The starting design is a helical minibinder of 76 residues, and it has yet to find a well-defined place on its target, a group II intron maturase-specific domain-containing protein from a Lentisphaerota bacterium. All structures here are models, so read every effect on binding as a prediction rather than a measurement.

The target sequence: MGKTRTGIHAESLLRFRRKVRKLTARDRGRSLAAVIGELNSLLRGWGGYFRPGLCETLAGELDHWIRRRLRAYVWTQWQLPRTRVSNLVERGTAQRWAVAVGNTRKGAWRLSKNGTVCAALPDDWFTRSAGVILLGSFCQ

The starting binder: MSFLFLSEEDIEKFKKLVEKVESKYIDAIIKNSNIYKIFQLEEELEEFKQEVKKVRDLEDLIEVASEFLEELKHYQ

This is the structural model for those sequences.
């Protein structure tokens, strides 16, 4: 078994990308819960429709990208260094690391893969607490 | 550019750096057939553009560009 083939055309994946980016645009000013509600409607429809072609590898890669977009969204929603430090500490980050990361001037996308941010917003938090219906749930 | 107090030498370094970044980004796009990697590369470019808007001097720009070029290596 060589590379897994999806059976999903690039055009469909690009349209999916555009829709996800629009829903998770960091300048929307909508609550995370509202964004996730809209995102779940998209993911249920798209994941259900493309289930026959949605292999574990592709679903995992898309879910990784979706989680990064949501981490970036959360980071942007926190806005201020003080708020970022407080949220990181509340989520288990040691004070010195929370201060160092919370005061960064790097952009939200860079921070979405940052080890401290990922530990504060781990993969399972999105499904268990934030209620995201990720594409991995459609793989069979 | 009206706010930058850069020498002619610094301006030339800036131009060369931008050209290098664009060339490396184009190479990454051309070489990648994985659609999810293209998603990631487009995000990296957008972030780079936003970070460049914030730089106040050449040293900041070099750091931002160097970080971007390092990220591109993950896609080759």
């Amino acid at each position: 078994m060589g590379k897994t083939r999806t059976g999903i055309h690039a055009e469909s994946l690009l349209r999916f990308r555009r829709k996800v980016r629009k829903l998770t645009a960091r300048d929307r000013g909508r609550s995370l819960a509202a964004v996730i509600g809209e995102l779940n409607s998209l993911l249920r429809g798209w994941g259900g429709y493309f289930r026959p072609g949605l292999c574990e590898t592709l679903a995992g890669e898309l879910d990784h990208w979706i989680r990064r977009r949501l981490r970036a969204y959360v980071w942007t929603q926190w806005q201020l260094p003080r708020t970022r430090v407080s949220n990181l500490v509340e989520r288990g980050t040691a004070q010195r690391w929370a201060v160092a990361v919370g005061n960064t001037r790097k952009g939200a996308w860079r921070l979405s893969k940052n080890g401290t941010v990922c530990a504060a917003l781990p993969d399972d938090w999105f499904t268990r607490s934030a209620g995201v219906i990720l594409l991995g749930s459609f793989c069979q | 550019m009206s706010f930058l107090f850069l020498s002619e030498e610094d301006i030339e370094k800036f131009k060369k750096l931008v050209e290098k970044v664009e060339s490396k980004y184009i190479d990454a796009i051309i070489k990648n057939s994985n659609i999810y990697k293209i998603f990631q590369l487009e995000e990296e470019l957008e972030e780079f553009k936003q970070e460049v808007k914030k730089v106040r001097d050449l040293e900041d720009l070099i750091e931002v560009a160097s970080e971007f070029l390092e990220e591109l290596k993950h896609y080759q």

Each variant makes replacements in the incumbent, the best binder so far, and is compared with it.

What happens when Tyr36, in the binder's second helix, goes to Phe? The variant performs about the same in silico, and the starting design stays. The ring loses only its hydroxyl, and the binder's position remains uncertain.

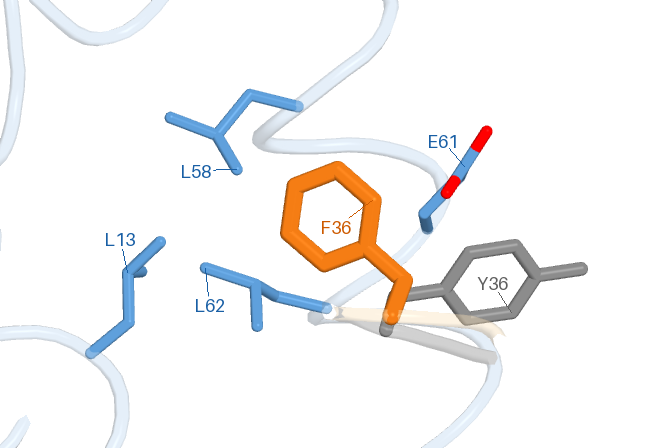
Tyr36 to Phe near the target's Leu13, Glu61 and Leu62, with the old side chain gray, the new one orange and target residues blue. Here and below, any dashes link polar atoms that lie close in one sampled model; a bond that most other predictions lack is treated as absent in the text.

How does Glu71 to Lys, in the third helix, fare? It is predicted to bind more weakly and is dropped. A positive charge may be unwelcome on a target rich in arginine and lysine, though neither model is reliable enough to show why.

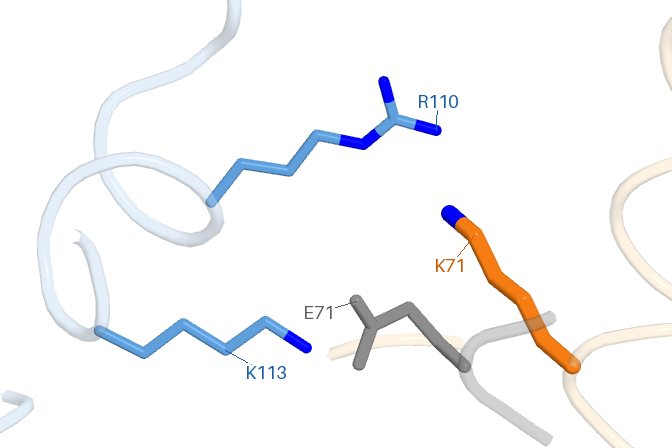
Glu71 to Lys, with the target's Arg110 and Lys113.

What about Glu67 to Gln, a turn earlier in that helix? Predicted binding is essentially unchanged, so the incumbent stands. The amide keeps the shape and sheds the charge, without settling where the binder sits.

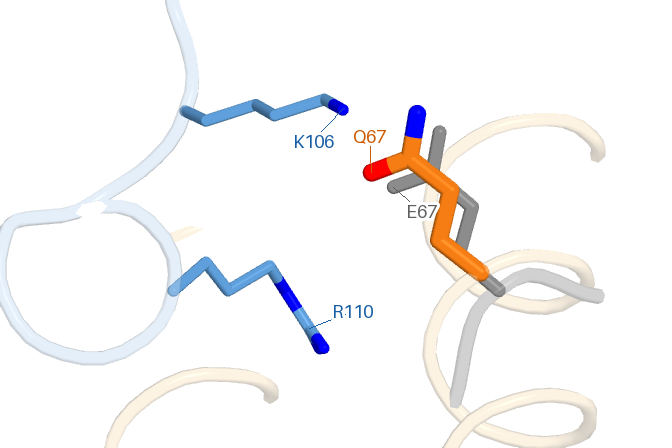
Glu67 to Gln, with the target's Lys106 and Arg110.

What comes of pairing Glu44 to Gln with Glu71 to Trp? The pair underperforms in silico. The second and third helices each lose an acid, but there are no trustworthy contacts to implicate either replacement.

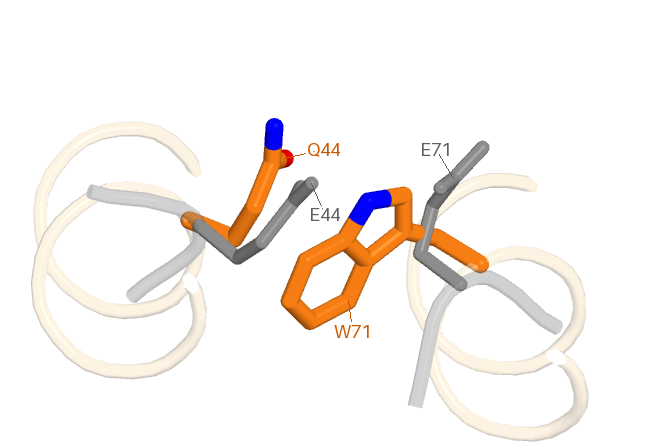
Glu44 to Gln and Glu71 to Trp, with the old binder laid onto the new pose and no target residue close enough to draw.

How does the second helix take Glu43 to Phe? This variant is predicted to bind more weakly. A carboxylate gives way to a ring that cannot form salt bridges, a plausible cost that the uncertain placement cannot confirm.

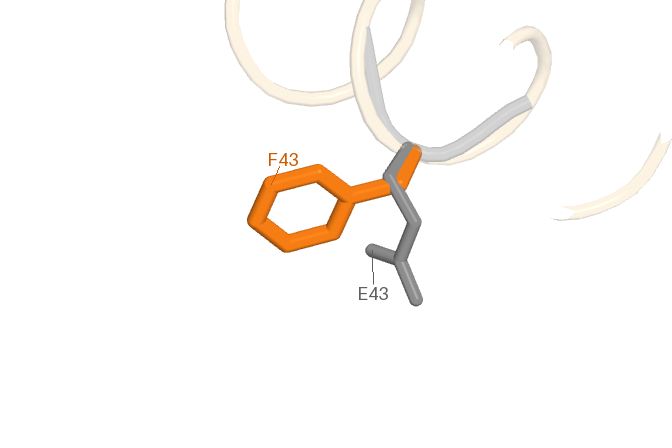
Glu43 to Phe, with the old binder laid onto the new pose and no target residue near enough to show.

And Glu47 to Arg, one turn along? It underperforms the starting design in silico. Repulsion from the basic target is again a reasonable guess, though the binder still has no definite position.

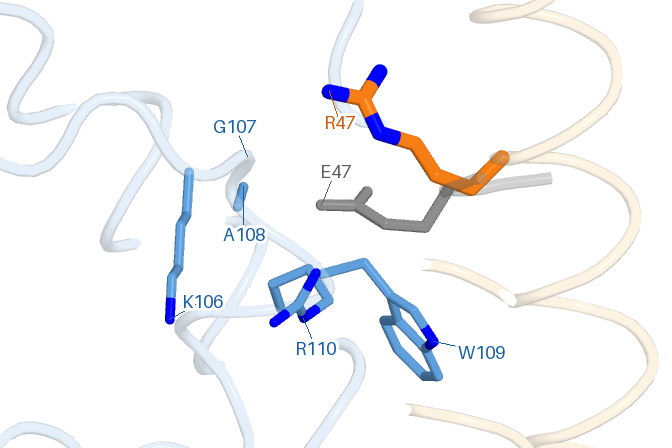
Glu47 to Arg beside the target's stretch from Lys106 to Arg110.

What do Ile35 to Val, Phe39 to Tyr and Glu47 to Asp do together? The variant is predicted to bind more weakly. These conservative second-helix replacements shorten two side chains and add a hydroxyl, and the models offer no dependable contacts to explain the loss.

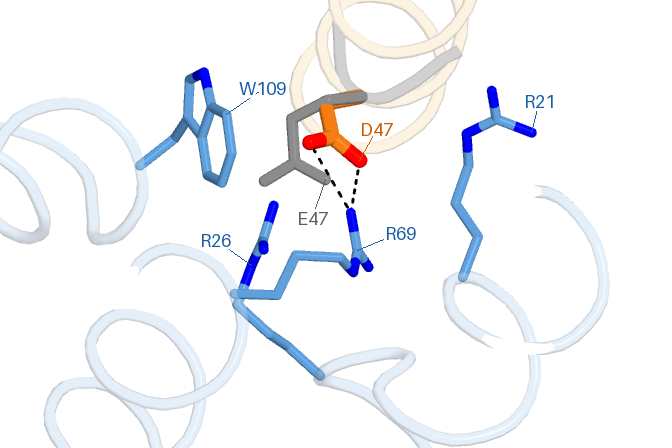
Glu47 to Asp, with the old binder laid onto the new pose and the target's Arg21, Arg26, Arg69 and Trp109.

Where does Glu47 to Pro with Glu51 to Lys lead? It underperforms in silico, leaving the starting design in place. Proline tends to disrupt a helix and lysine reverses a charge, so either could be responsible in this still unsettled complex.

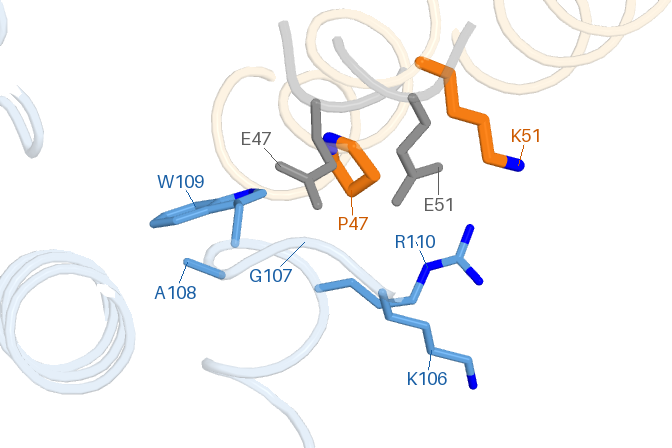
Glu47 to Pro and Glu51 to Lys, with target residues Lys106 to Arg110.

What is the effect of Tyr36 to Met, Gln40 to Glu and Asp60 to Glu? The variant is predicted to bind more tightly and becomes the incumbent. The binder now has a credible position, with its flexible Met36 lying against the target's Glu61, Leu62 and Trp65. Its Glu40 just grazes the target's His64, Trp65, Arg68 and Trp109, while Glu60, in the third helix, makes no lasting contact. Better packing at position 36 is a tempting explanation, but no single replacement can take the credit.

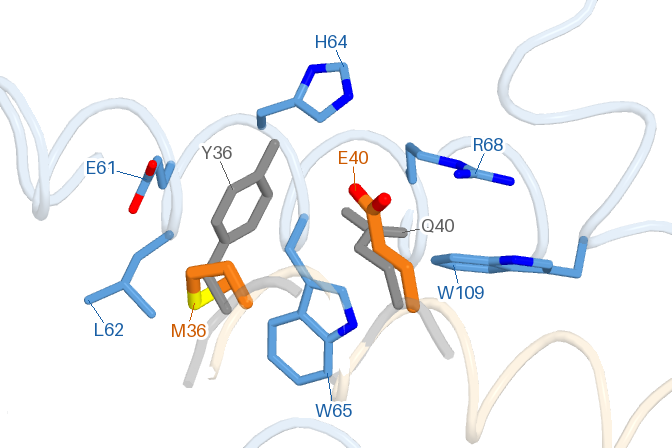
Tyr36 to Met and Gln40 to Glu, with the target's Glu61, Leu62, Trp65, Arg68 and Trp109.

How does this incumbent respond to Glu42 to Asn and Glu71 to Asp? The variant underperforms in silico and is set aside. Glu42 had a salt bridge to the target's Arg17, while Glu71 rested against the target's Arg110 and paired with its Lys113. With one acid neutralized and the other shortened, the placement becomes uncertain again, suggesting that at least one of them helps anchor the binder.

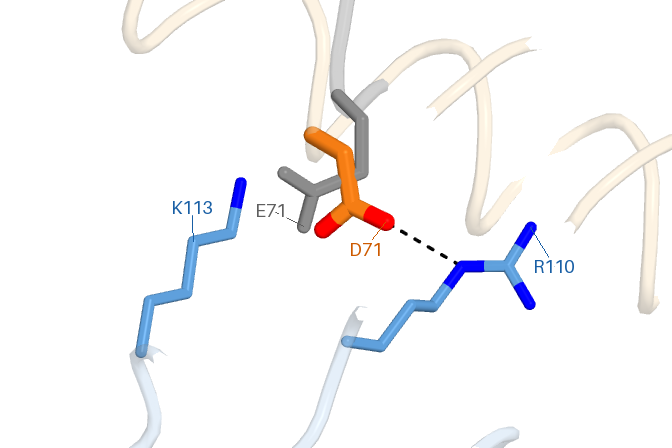
Glu71 to Asp, with the target's Arg110 and Lys113.

What does Glu47 to Asn do alone? It outperforms the incumbent in silico and is carried forward. Glu47 had a salt bridge to the target's Arg110, hydrogen bonds to the backbone from Ala108 to Arg110, and packing against Gly107 and Trp109. The smaller Asn keeps only the Trp109 contact. Elsewhere, the binder's Glu44 and Glu71 gain salt bridges to the target's Arg68 and Arg110 respectively, while its Glu43 loses some packing against Arg69. The local contacts do not explain the gain, which may come from this wider rearrangement.

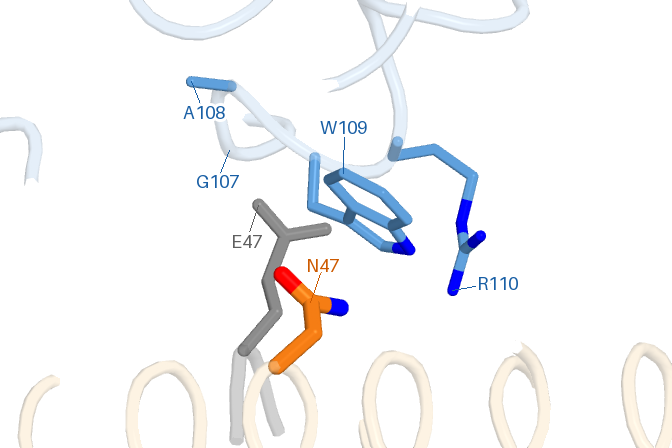
Glu47 to Asn, with the target's Gly107, Ala108, Trp109 and Arg110.

What if Glu67 goes to Asp? Predicted binding stays about level, and the incumbent is retained. Glu67 had no persistent partner, whereas Asp forms salt bridges with the target's Lys106 and Arg110. Such pairs may barely repay the cost of displacing water, which would fit the similar indifference to Gln here.

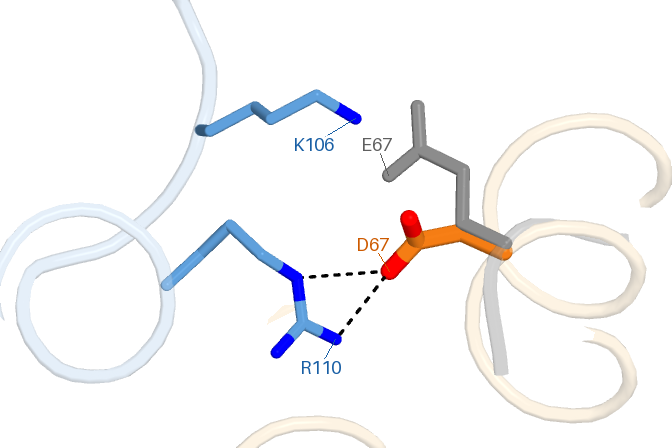
Glu67 to Asp, with the target's Lys106 and Arg110.

How do Glu44 to Met and Asn47 to Gln fare together? The variant is predicted to bind much more tightly and takes over as incumbent. Position 44 trades salt bridges with the target's Arg68 and Arg110, and a hydrogen bond to its Trp109, for nonpolar contact with that tryptophan. The longer Gln47 still touches Trp109, and now also hydrogen bonds to its backbone and reaches the target's Gly107.

The binder's Glu40 picks up the Arg68 salt bridge and a hydrogen bond to Trp109. Its Phe39 shifts from the target's Leu13 to Leu62, and its Glu71 lets go of Arg110. A snugger fit around Trp109 seems a likely reason for the gain, though the two replacements share the result.

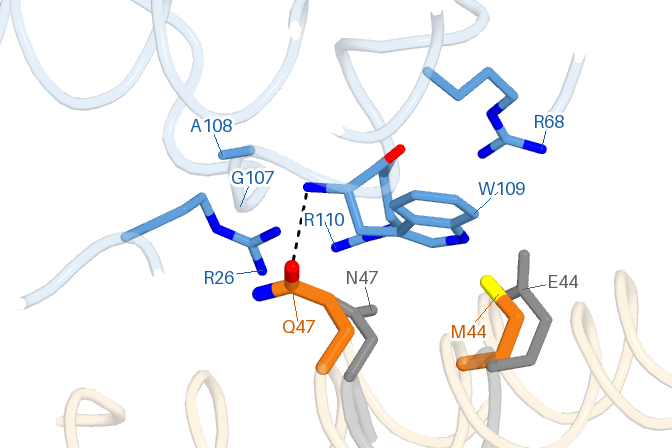
Asn47 to Gln and Glu44 to Met, with the target's Arg68, Gly107, Trp109 and Arg110.

What follows from Glu43 to Lys? The variant underperforms badly in silico and is discarded. Glu43 bridged the target's Arg21 and Arg69, hydrogen bonded to its Trp65 and leaned on its Trp109. With Lys, the binder loses its defined position. This site appears to need an acid, consistent with the earlier setback for Phe.

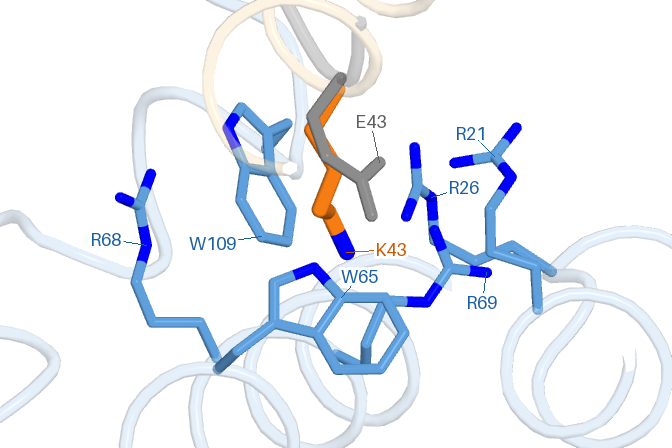
Glu43 to Lys, with the variant laid onto the earlier design's pose and the target's Arg21, Trp65, Arg69 and Trp109.

What about combining Glu40 to Gln, Glu43 to Asp and Glu51 to Asp? This variant is predicted to bind far more weakly, so the incumbent stays. Gln40 has only a hydrogen bond to the target's Arg68, giving up the salt bridge and the Trp109 contacts. Asp43 keeps the partners Glu43 had. Glu51 lay against the target's Lys106 and Gly107, bonded to the Gly107 backbone and paired with Arg110, but the shorter Asp merely brushes Gly107.

The binder's Ile35 and Phe39 gain contact with the target's Ala10 and Leu13, while its Glu42, Met44 and Phe68 lose packing against Arg17, Trp109 and Arg110, respectively. Lost charge at 40 and lost reach at 51 are the likelier causes, though neither is isolated.

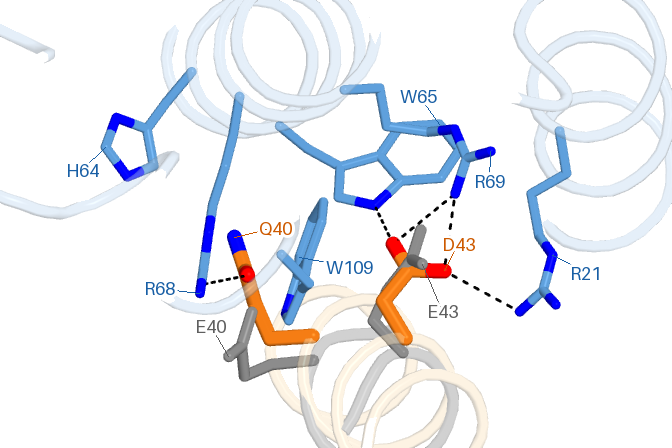
Glu43 to Asp and Glu40 to Gln, with the target's Arg21, Trp65, Arg68, Arg69 and Trp109.

How does Glu67 to Ile with Glu71 to Trp turn out? It underperforms by a wide margin in silico. In the incumbent, these acids pair with the target's Arg110 and Lys113, respectively. Ile67 hardly reaches Arg110, and Trp71 instead lies against the target's Trp109 and Arg110. The binder's Met44, Glu51 and Phe68 also lose packing against Trp109, Gly107 and Arg110, so the bulky ring may be crowding its neighbors while the salt bridges disappear.

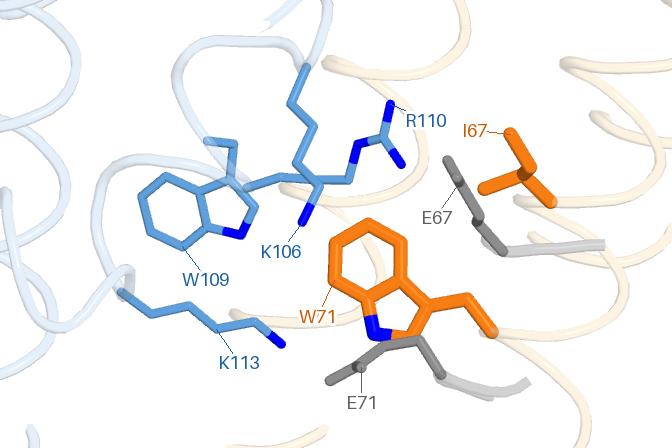
Glu71 to Trp and Glu67 to Ile, with the target's Lys106, Trp109, Arg110 and Lys113.

The best design overall carries Tyr36 to Met, Gln40 to Glu, Glu44 to Met, Glu47 to Gln and Asp60 to Glu. It has a confidently modeled interface and is predicted to bind much more tightly than the start.

Its sequence: MSFLFLSEEDIEKFKKLVEKVESKYIDAIIKNSNIMKIFELEEMLEQFKQEVKKVRDLEELIEVASEFLEELKHYQ

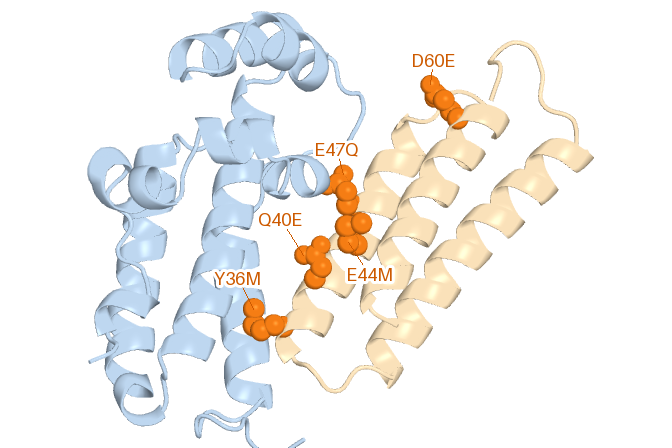
The whole final complex, with the target pale blue, the binder pale orange and side chains that differ from the start as orange spheres.

For this target, the predictions favor nonpolar packing surrounded by well-placed acids, mostly along the binder's second helix. Binder residues Ile35, Met36 and Phe39 cover the target's patch of Leu13, Leu14, Leu62 and Trp65. Against the target's Trp109, the favored pairing is a flexible, nonpolar Met44 and a neutral Gln47 that reaches the backbone.

Among the binder's acids, Glu43 has the clearest support, joining the target's Arg21 and Arg69. Glu40, Glu42, Glu51 and Glu71 meet the target's Arg68, Arg17, Arg110 and Lys113, respectively, with much of their evidence coming from combined replacements. Glu60 pairs with the target's Arg105, while position 67 looks tolerant of Gln or Asp.

The predictions argue against positive charge at binder positions 43, 47 and 71, and against an aromatic ring at 43. More tentatively, they discourage Trp at 71, Pro at 47, neutralizing Glu40 or Glu42, and shortening Glu51 or Glu71. Even on so basic a target, the favored design gives up its acids at 44 and 47, where fitting around the tryptophan appears to count for more.